A tryptophan, set in a loop near a proline and several arginines, is the most distinctive residue of this site on a thioredoxin family protein from an Acidobacteriota bacterium. What should a nanobody offer such a surface?

Target sequence: MKVELYYFADCPSWQRARENLEHALQLEQISAHVEAILVTDSADVQLKRFIGSPTIRINGVDIEGAVAETQGYAYGCRVYADGTRTAGWPSVNQVRRALQRECRN

Starting nanobody: QVQLQESGGGLVQAGGSLRLSCAASERTDSFIMIGWYRQAPGKEREFVATIFSNGFTYYADSVKGRFTISRDNAKNTVYLQMNSLKPEDTAVYYCAAFKPDGVDGFDYWGQGTQVTVSS

Computed backbone of the complex, before any changes:
Amino acid sequence: MKVELYYFADCPSWQRARENLEHALQLEQISAHVEAILVTDSADVQLKRFIGSPTIRINGVDIEGAVAETQGYAYGCRVYADGTRTAGWPSVNQVRRALQRECRN
Amino acid sequence: QVQLQESGGGLVQAGGSLRLSCAASERTDSFIMIGWYRQAPGKEREFVATIFSNGFTYYADSVKGRFTISRDNAKNTVYLQMNSLKPEDTAVYYCAAFKPDGVDGFDYWGQGTQVTVSS
């Protein structure tokens, strides 16, 4: 299982996303290395298909599903919704659901 | 304890403008994000706009291009400039702020301010 975390250096949310990702992996009992990938500029945004910080991909698929990339590439912050709550990072349960989907495949 | 107080709501004609204010009890750049949610009668609360501690902003698609969020850190205040208002923008608007936290977070909410857009 390939787990990637894309971020830019000035993002206020990426460390929280990393903590929640590592917690979700522990709860799902998945042994995977989290590769943290720094996005450095607008050209790098295109190369990495970056849709905002933070972005988590599991086996190359965004945790909000493949449709997430249709939003377009951008150097900026991203929000995640879990029920009625919106935050700048995904909840542990959002990441767990994405991990569970990839384990079923 | 963080306190948030909204103001600036009211009755406005469709196509009009309002500016909401959210006064915080501490500096607005101390929150990871601070912004606005709204709830119309019989509907779930929905996200409107936020500003991050690094100054980046994010908007719901339904308000993008019409609403602008900004902050004045010296006054501990976040603003929502609402232009080209539509009847479907009618709701109670809530200020909300988020700090670094565990799973459930430190969610702080204001009491809300009513915005009514007549056709």

All structures and binding effects here are predicted by computation, and none is measured. Numbering runs sequentially along each chain, with no antibody scheme. Each round alters the best design so far, initially the starting nanobody, within its binding loops, CDR1 to CDR3.

## Round 1: Glycine to serine

What happens when G102S adds a small side chain to CDR3? The predicted effect is neutral, and the change is set aside. Gly102 grazes the target's Arg16, while Ser102 hydrogen-bonds to it through the backbone. A new bond need not bring a net benefit.

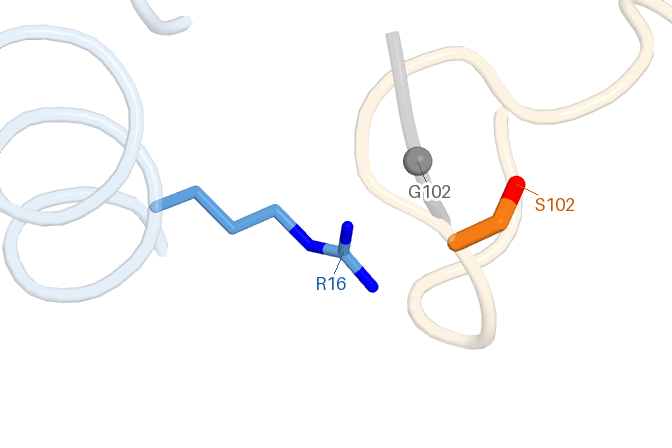
G102S is shown by the target's Arg16, with the old side chain gray, the new one orange and target residues blue. Here and below, any dashes link polar atoms that lie close in one sampled model; some don't hold up in repeat predictions, and the text doesn't count them.

## Round 2: A ring and a charge

How does F56I in CDR2 fare alongside D107N in CDR3? The pair is a predicted loss. Phe56 lies against the target's Phe8, Gly76 and Cys77, and the binder's Asp107 forms a salt bridge with the target's Arg85. The variant cannot be placed reliably, but losing either the broad ring or the negative charge could account for the result.

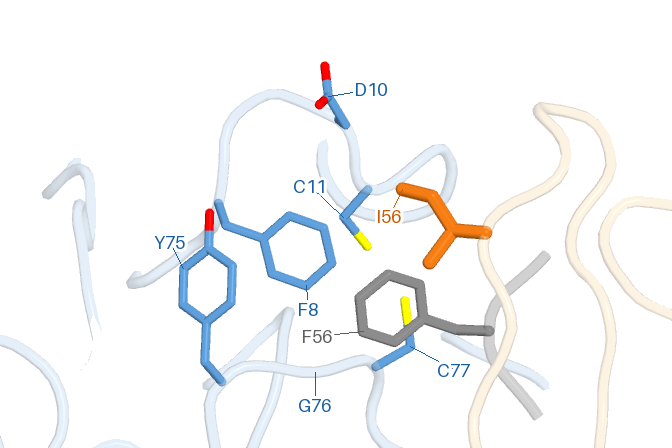
F56I is shown with the target's Phe8, Tyr75, Gly76 and Cys77.

## Round 3: Moving a branch

Does I32L, a swap of isomers in CDR1, matter? It is computed to be unfavorable. Ile32 rests on the target's Trp89, and leucine's position is uncertain. Since both are hydrophobic and equal in size, the fit probably depends on where the side chain branches.

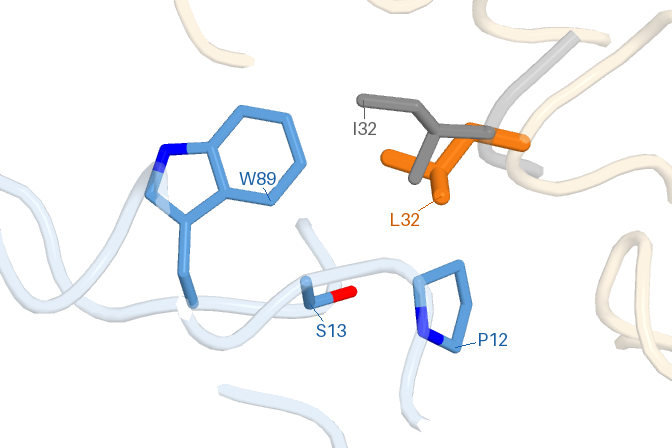
I32L appears beside the target's Pro12, Ser13 and Trp89.

## Round 4: A hydroxyl and a methyl

What about two small additions to CDR2, F52Y and S53T? Together they are predicted to be damaging. Phe52 nestles among the target's Pro12, Cys77, Val79 and Gly88, while the binder's Ser53 only brushes that proline. The new contacts are unresolved. Burying tyrosine's hydroxyl in a largely nonpolar patch could be costly, though threonine may contribute.

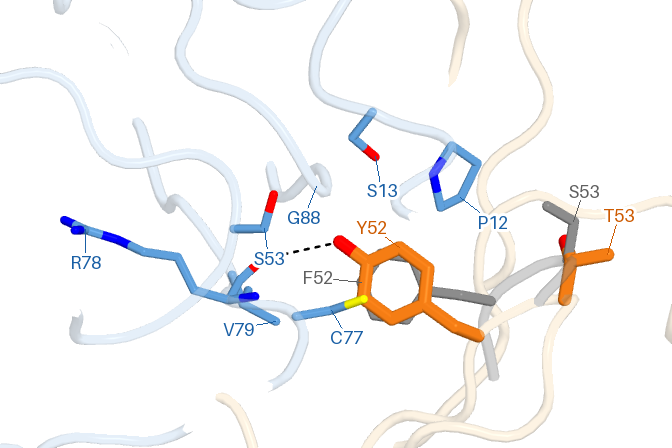
F52Y and S53T are shown with the target's Pro12, Cys77, Val79 and Gly88.

## Round 5: Reversing a charge

Suppose D104R turns an acid in CDR3 into a base: what follows? A predicted loss does. Asp104 sits just within reach of the target's Arg85, so repulsion between two arginines is a reasonable inference, although no dependable structure of the variant supports it.

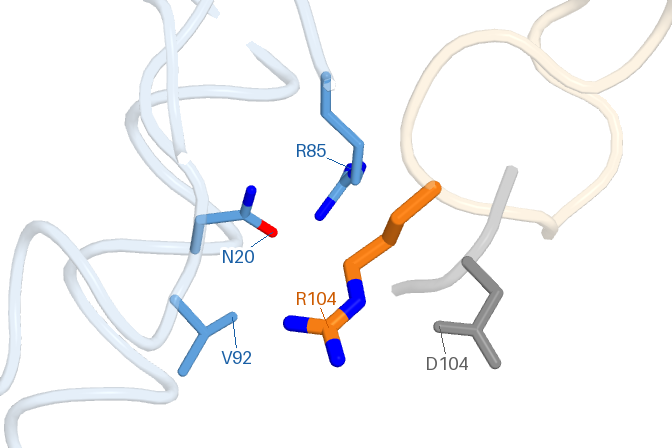
D104R appears with the target's Asn20, Arg85 and Val92.

## Round 6: Two tryptophans

How does the binder respond to S53W in CDR2 and V103W in CDR3? The combination is computed to be unfavorable. The original serine and valine lightly touch the target's Pro12 and Val92, respectively. Tryptophans offer more surface but need more room, which may be lacking here; where they would settle is unclear.

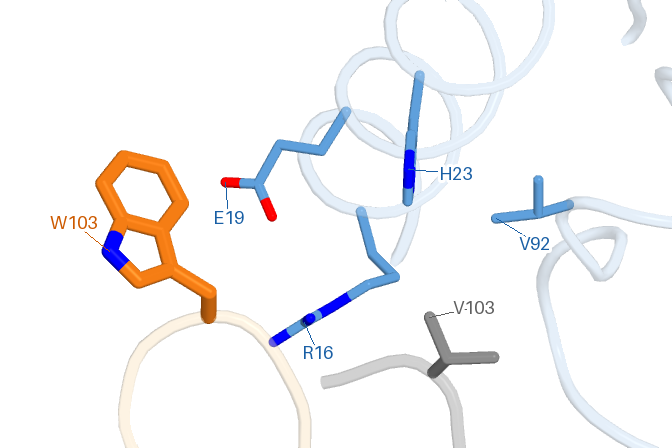
V103W, laid onto the earlier design's pose, is shown with the target's Arg16, Glu19, His23 and Val92.

## Round 7: Aliphatic residues in CDR2

What would you expect from N54L with F56A? These CDR2 changes are predicted to be damaging. Asn54 hydrogen-bonds to the target's backbone at Asp10 and leans on its Pro12. The variant's geometry is uncertain, but leucine's side chain cannot make that bond, and alanine can hardly cover the target's Phe8, Gly76 and Cys77 as phenylalanine does.

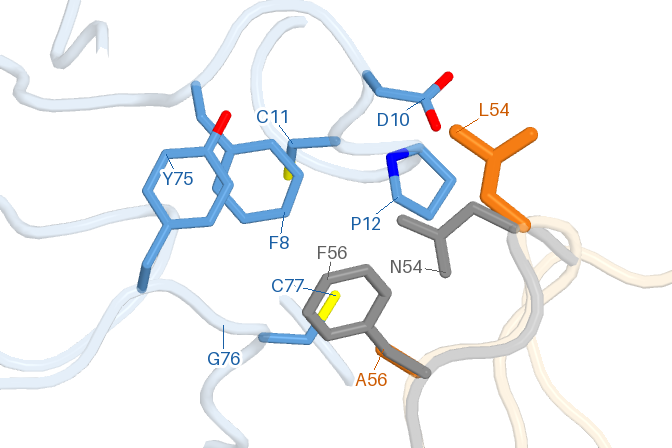
N54L and F56A, laid onto the earlier pose, appear with the target's Phe8, Asp10, Pro12 and Cys77.

## Round 8: Neighboring leucines

Does I32L behave differently with M33L beside it in CDR1? The outcome is again a predicted loss. Ile32 and Met33 meet the target's Trp89 and Ala87, respectively, and neither leucine can be located with confidence. Because I32L is unfavorable alone, this says little about M33L.

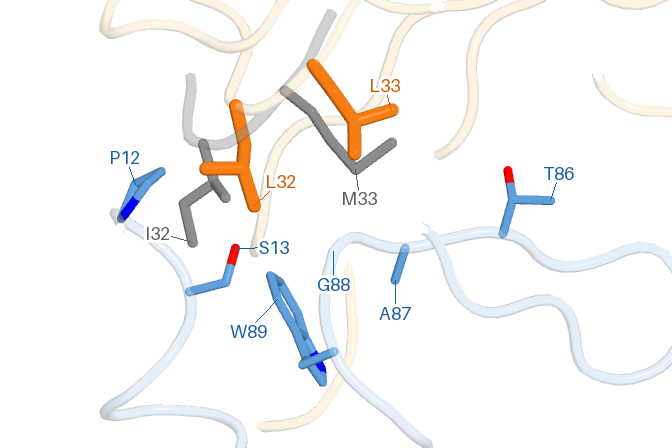
I32L and M33L are shown with the target's Pro12, Ala87 and Trp89.

## Round 9: Valine and tyrosine

Where do M33V in CDR1 and D101Y in CDR3 lead? They are computed to be unfavorable. The shorter valine may miss the target's Ala87, which methionine reaches, while tyrosine removes a negative charge at the fringe of the target's Arg16. With two changes and no trustworthy new contacts, the cause stays open.

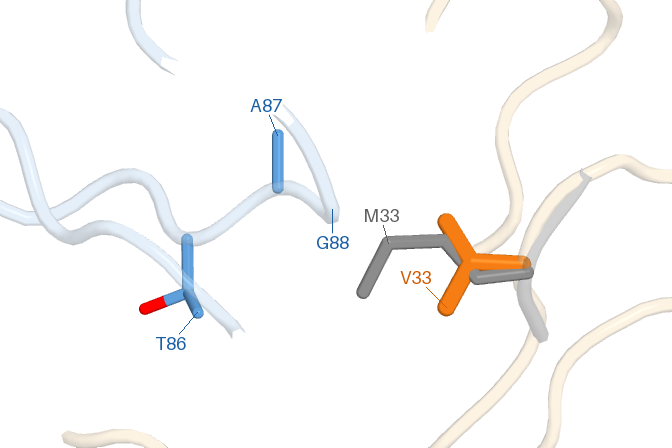
M33V, laid onto the earlier pose, appears by the target's Thr86, Ala87 and Gly88.

## Round 10: Asparagine and tyrosine

What if F56N takes a ring from CDR2 while D107Y adds one to CDR3? The trade is predicted to be damaging. As in round 2, it gives up both the ring against the target's Phe8 and the charge paired with its Arg85. The replacements, whose placement is doubtful, apparently do not compensate.

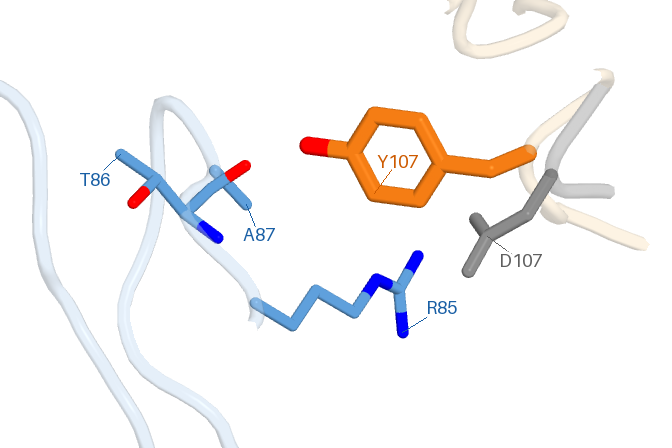
D107Y, laid onto the earlier pose, is shown with the target's Arg85, Thr86 and Ala87.

## Round 11: Shifting the methionine

How do I32M and M33N suit CDR1? They bring a predicted loss, with no clear binding arrangement. Flexible methionine may fit the target's Trp89 less snugly than isoleucine, or polar asparagine may be a poorer partner for the methyl group of its Ala87.

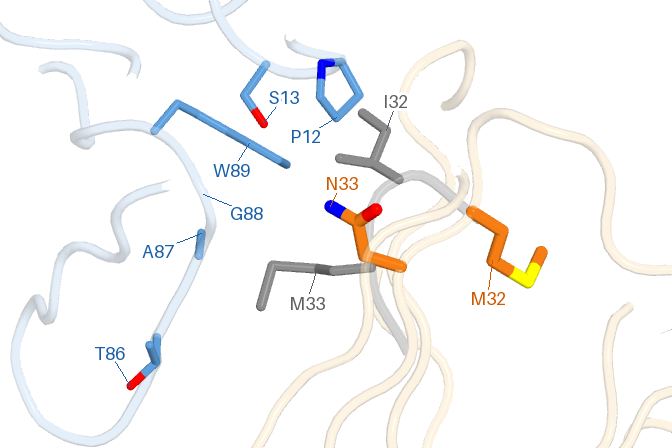
I32M and M33N, laid onto the earlier pose, appear with the target's Pro12, Ala87 and Trp89.

## Round 12: A ring in CDR1

And I32F by itself? It is computed to be unfavorable. Phenylalanine could in principle stack on the target's Trp89, where isoleucine rests, but no convincing arrangement emerges. Taken with leucine's result, this suggests that shape matters here beyond hydrophobicity.

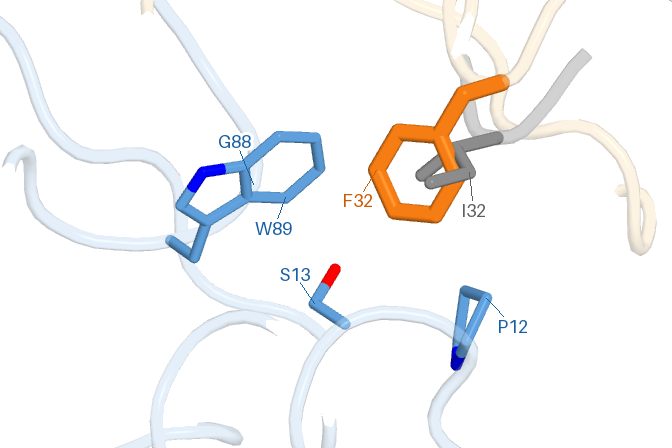
I32F is shown with the target's Pro12, Ser13, Gly88 and Trp89.

## Round 13: Lysine to glycine

What comes of removing a CDR3 side chain with K99G? It is a predicted gain, and the variant becomes the best design so far. Lys99 has no lasting contact with the target, and Gly99 merely skims its Arg16.

The new interactions arise elsewhere. The binder's Ile32 and Phe98 now press on the target's Arg16 and Ala87, respectively, and the binder's Pro100 makes a backbone hydrogen bond to that arginine. Glycine may let the loop bend closer, and dropping a positive charge may ease its approach.

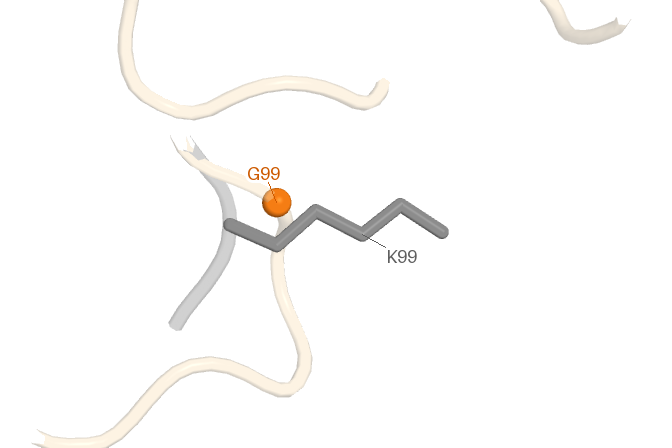
K99G is shown with no target residue close enough to draw.

## Round 14: Replacing two glycines

With Gly99 in place, what do G102S and G105I do in CDR3? They are predicted to be advantageous, and both are carried forward. Ser102 keeps a backbone hydrogen bond to the target's Arg16 that Gly102 by now also makes. Gly105 brushes the target's Arg85, whereas Ile105 has no steady partner.

Meanwhile, the binder's Asp104 gains a hydrogen bond to the target's Trp89. Replacing flexible glycines may steady a useful loop shape, though neither change can be credited alone.

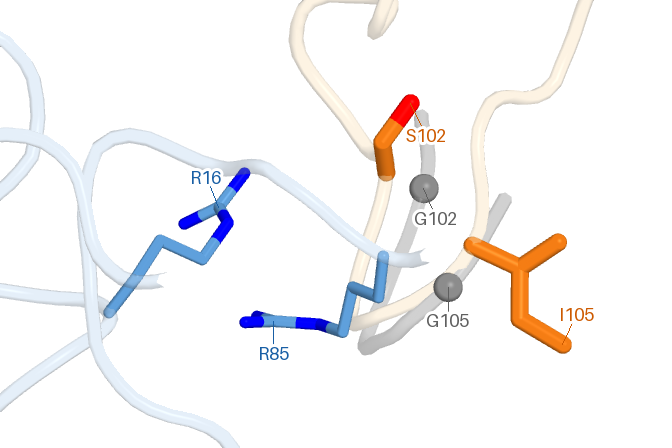
G102S and G105I appear with the target's Arg16 and Arg85.

## Round 15: Two tyrosines

How do I32Y in CDR1 and N54Y in CDR2 compare with that design? The predicted loss is large, and neither is kept. Isoleucine's fit on the target's Trp89 is at stake, along with asparagine's bond to its Asp10 backbone and contact with its Pro12. The tyrosines cannot be positioned reliably, but their bulk may crowd both spots.

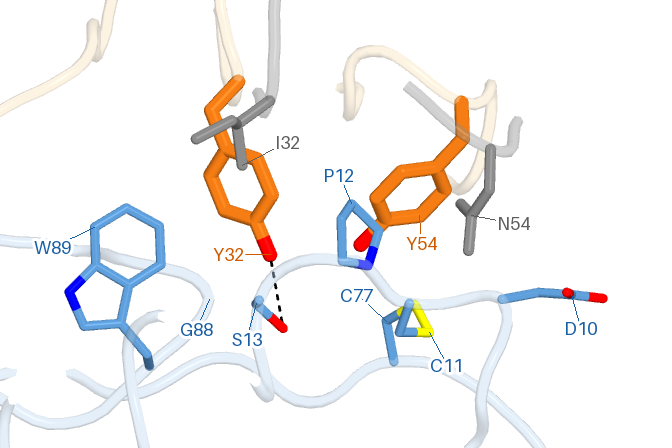
I32Y and N54Y are shown with the target's Asp10, Pro12, Cys77 and Trp89.

## Round 16: Replacing two phenylalanines

What is the effect of F98I and F106H in CDR3? The pair is computed to be favorable and joins the best design so far. Phe98 contacts the target's Ala87 and Trp89, while Ile98 keeps only the alanine. Phe106 grazes the target's Thr86, and His106 holds no persistent contact.

The binder's Ile105 now lies against the target's Arg16, but the binder's Pro100 loses its bond there, and its Asp104 loses a hydrogen bond to the target's Asn20 and a salt bridge to the target's Arg85. These contacts do not explain the improvement.

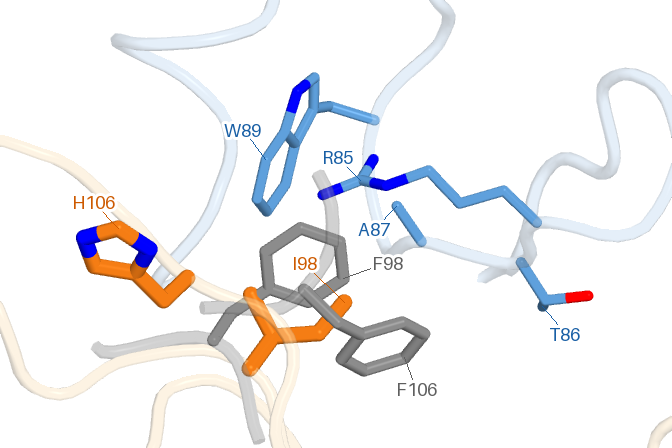
F98I and F106H appear with the target's Arg85, Thr86, Ala87 and Trp89.

## Round 17: An acid and an amide

What happens when I105D and H106N revisit CDR3? A predicted gain follows, and both are kept. Where Ile105 meets the target's Arg16, Asp105 lies against its Arg85, plausibly helped by their opposite charges. Asn106, unlike the histidine, hydrogen-bonds to the target's backbone at Thr86.

The binder's Ile98, Pro100 and Asp104 regain their contacts with the target's Trp89, Arg16 and Asn20, respectively. In exchange, the binder's Ile32 leaves that tryptophan, and its framework Tyr37 loses a hydrogen bond to the target's Thr86 backbone. The more polar loop seems to outweigh those costs.

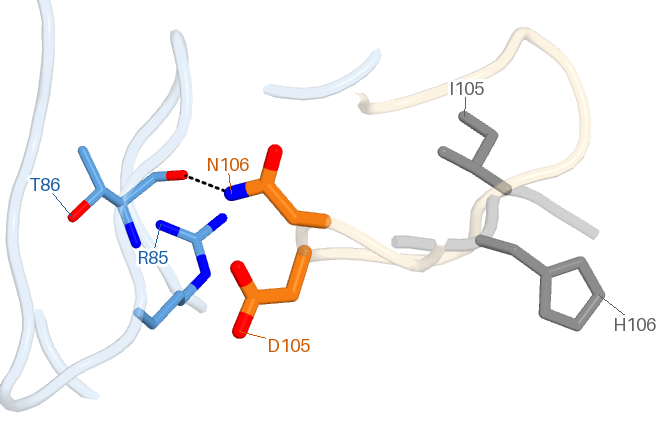
I105D and H106N are shown by the target's Arg85 and Thr86, with the old binder laid onto the new pose.

## What does this target want?

The best design overall comes from round 17. It carries F98I, K99G, G102S, G105D and F106N, a large predicted gain over the start, and its interface is modelled with confidence.

Final sequence: QVQLQESGGGLVQAGGSLRLSCAASERTDSFIMIGWYRQAPGKEREFVATIFSNGFTYYADSVKGRFTISRDNAKNTVYLQMNSLKPEDTAVYYCAAIGPDSVDDNDYWGQGTQVTVSS

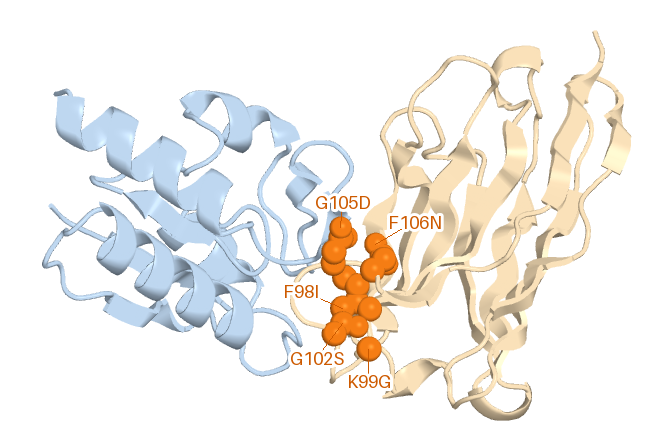
The whole final complex shows the target in pale blue and the binder in pale orange, with side chains that differ from the start as orange spheres.

The predictions favor keeping CDR2's aromatic face: Phe52 on the target's Pro12, Cys77, Val79 and Gly88, Phe56 on its Phe8 and Tyr75 to Cys77, and Tyr58 on its Arg78 and Val79. The binder's small, polar Asn54 bonds to the target's Asp10 backbone. In CDR1 they favor branched Ile32, which ends up against the target's Pro12 and Arg16, and long, nonpolar Met33 on its Ala87. The framework rings Tyr37 and Phe47 cover the target's Thr86. Of these binder positions, only 32 is varied alone, and 37, 47 and 58 are untested.

In CDR3, the predictions favor hydrophobic Ile98 on the target's Ala87 and Trp89, glycine at 99, and then mainly polar contacts. Backbone groups at binder positions 100, 102 and 103 engage the target's Arg16. Acids at 104 and 105 meet its Arg85, the first also bonding to its Asn20 and Trp89, and an amide at 106 reaches its Thr86 backbone.

They argue against a positive charge at binder position 99 or 104, against leucine or a ring at 32 and, less certainly because those changes come in pairs, against adding bulk at 52 to 54 or removing the ring at 56.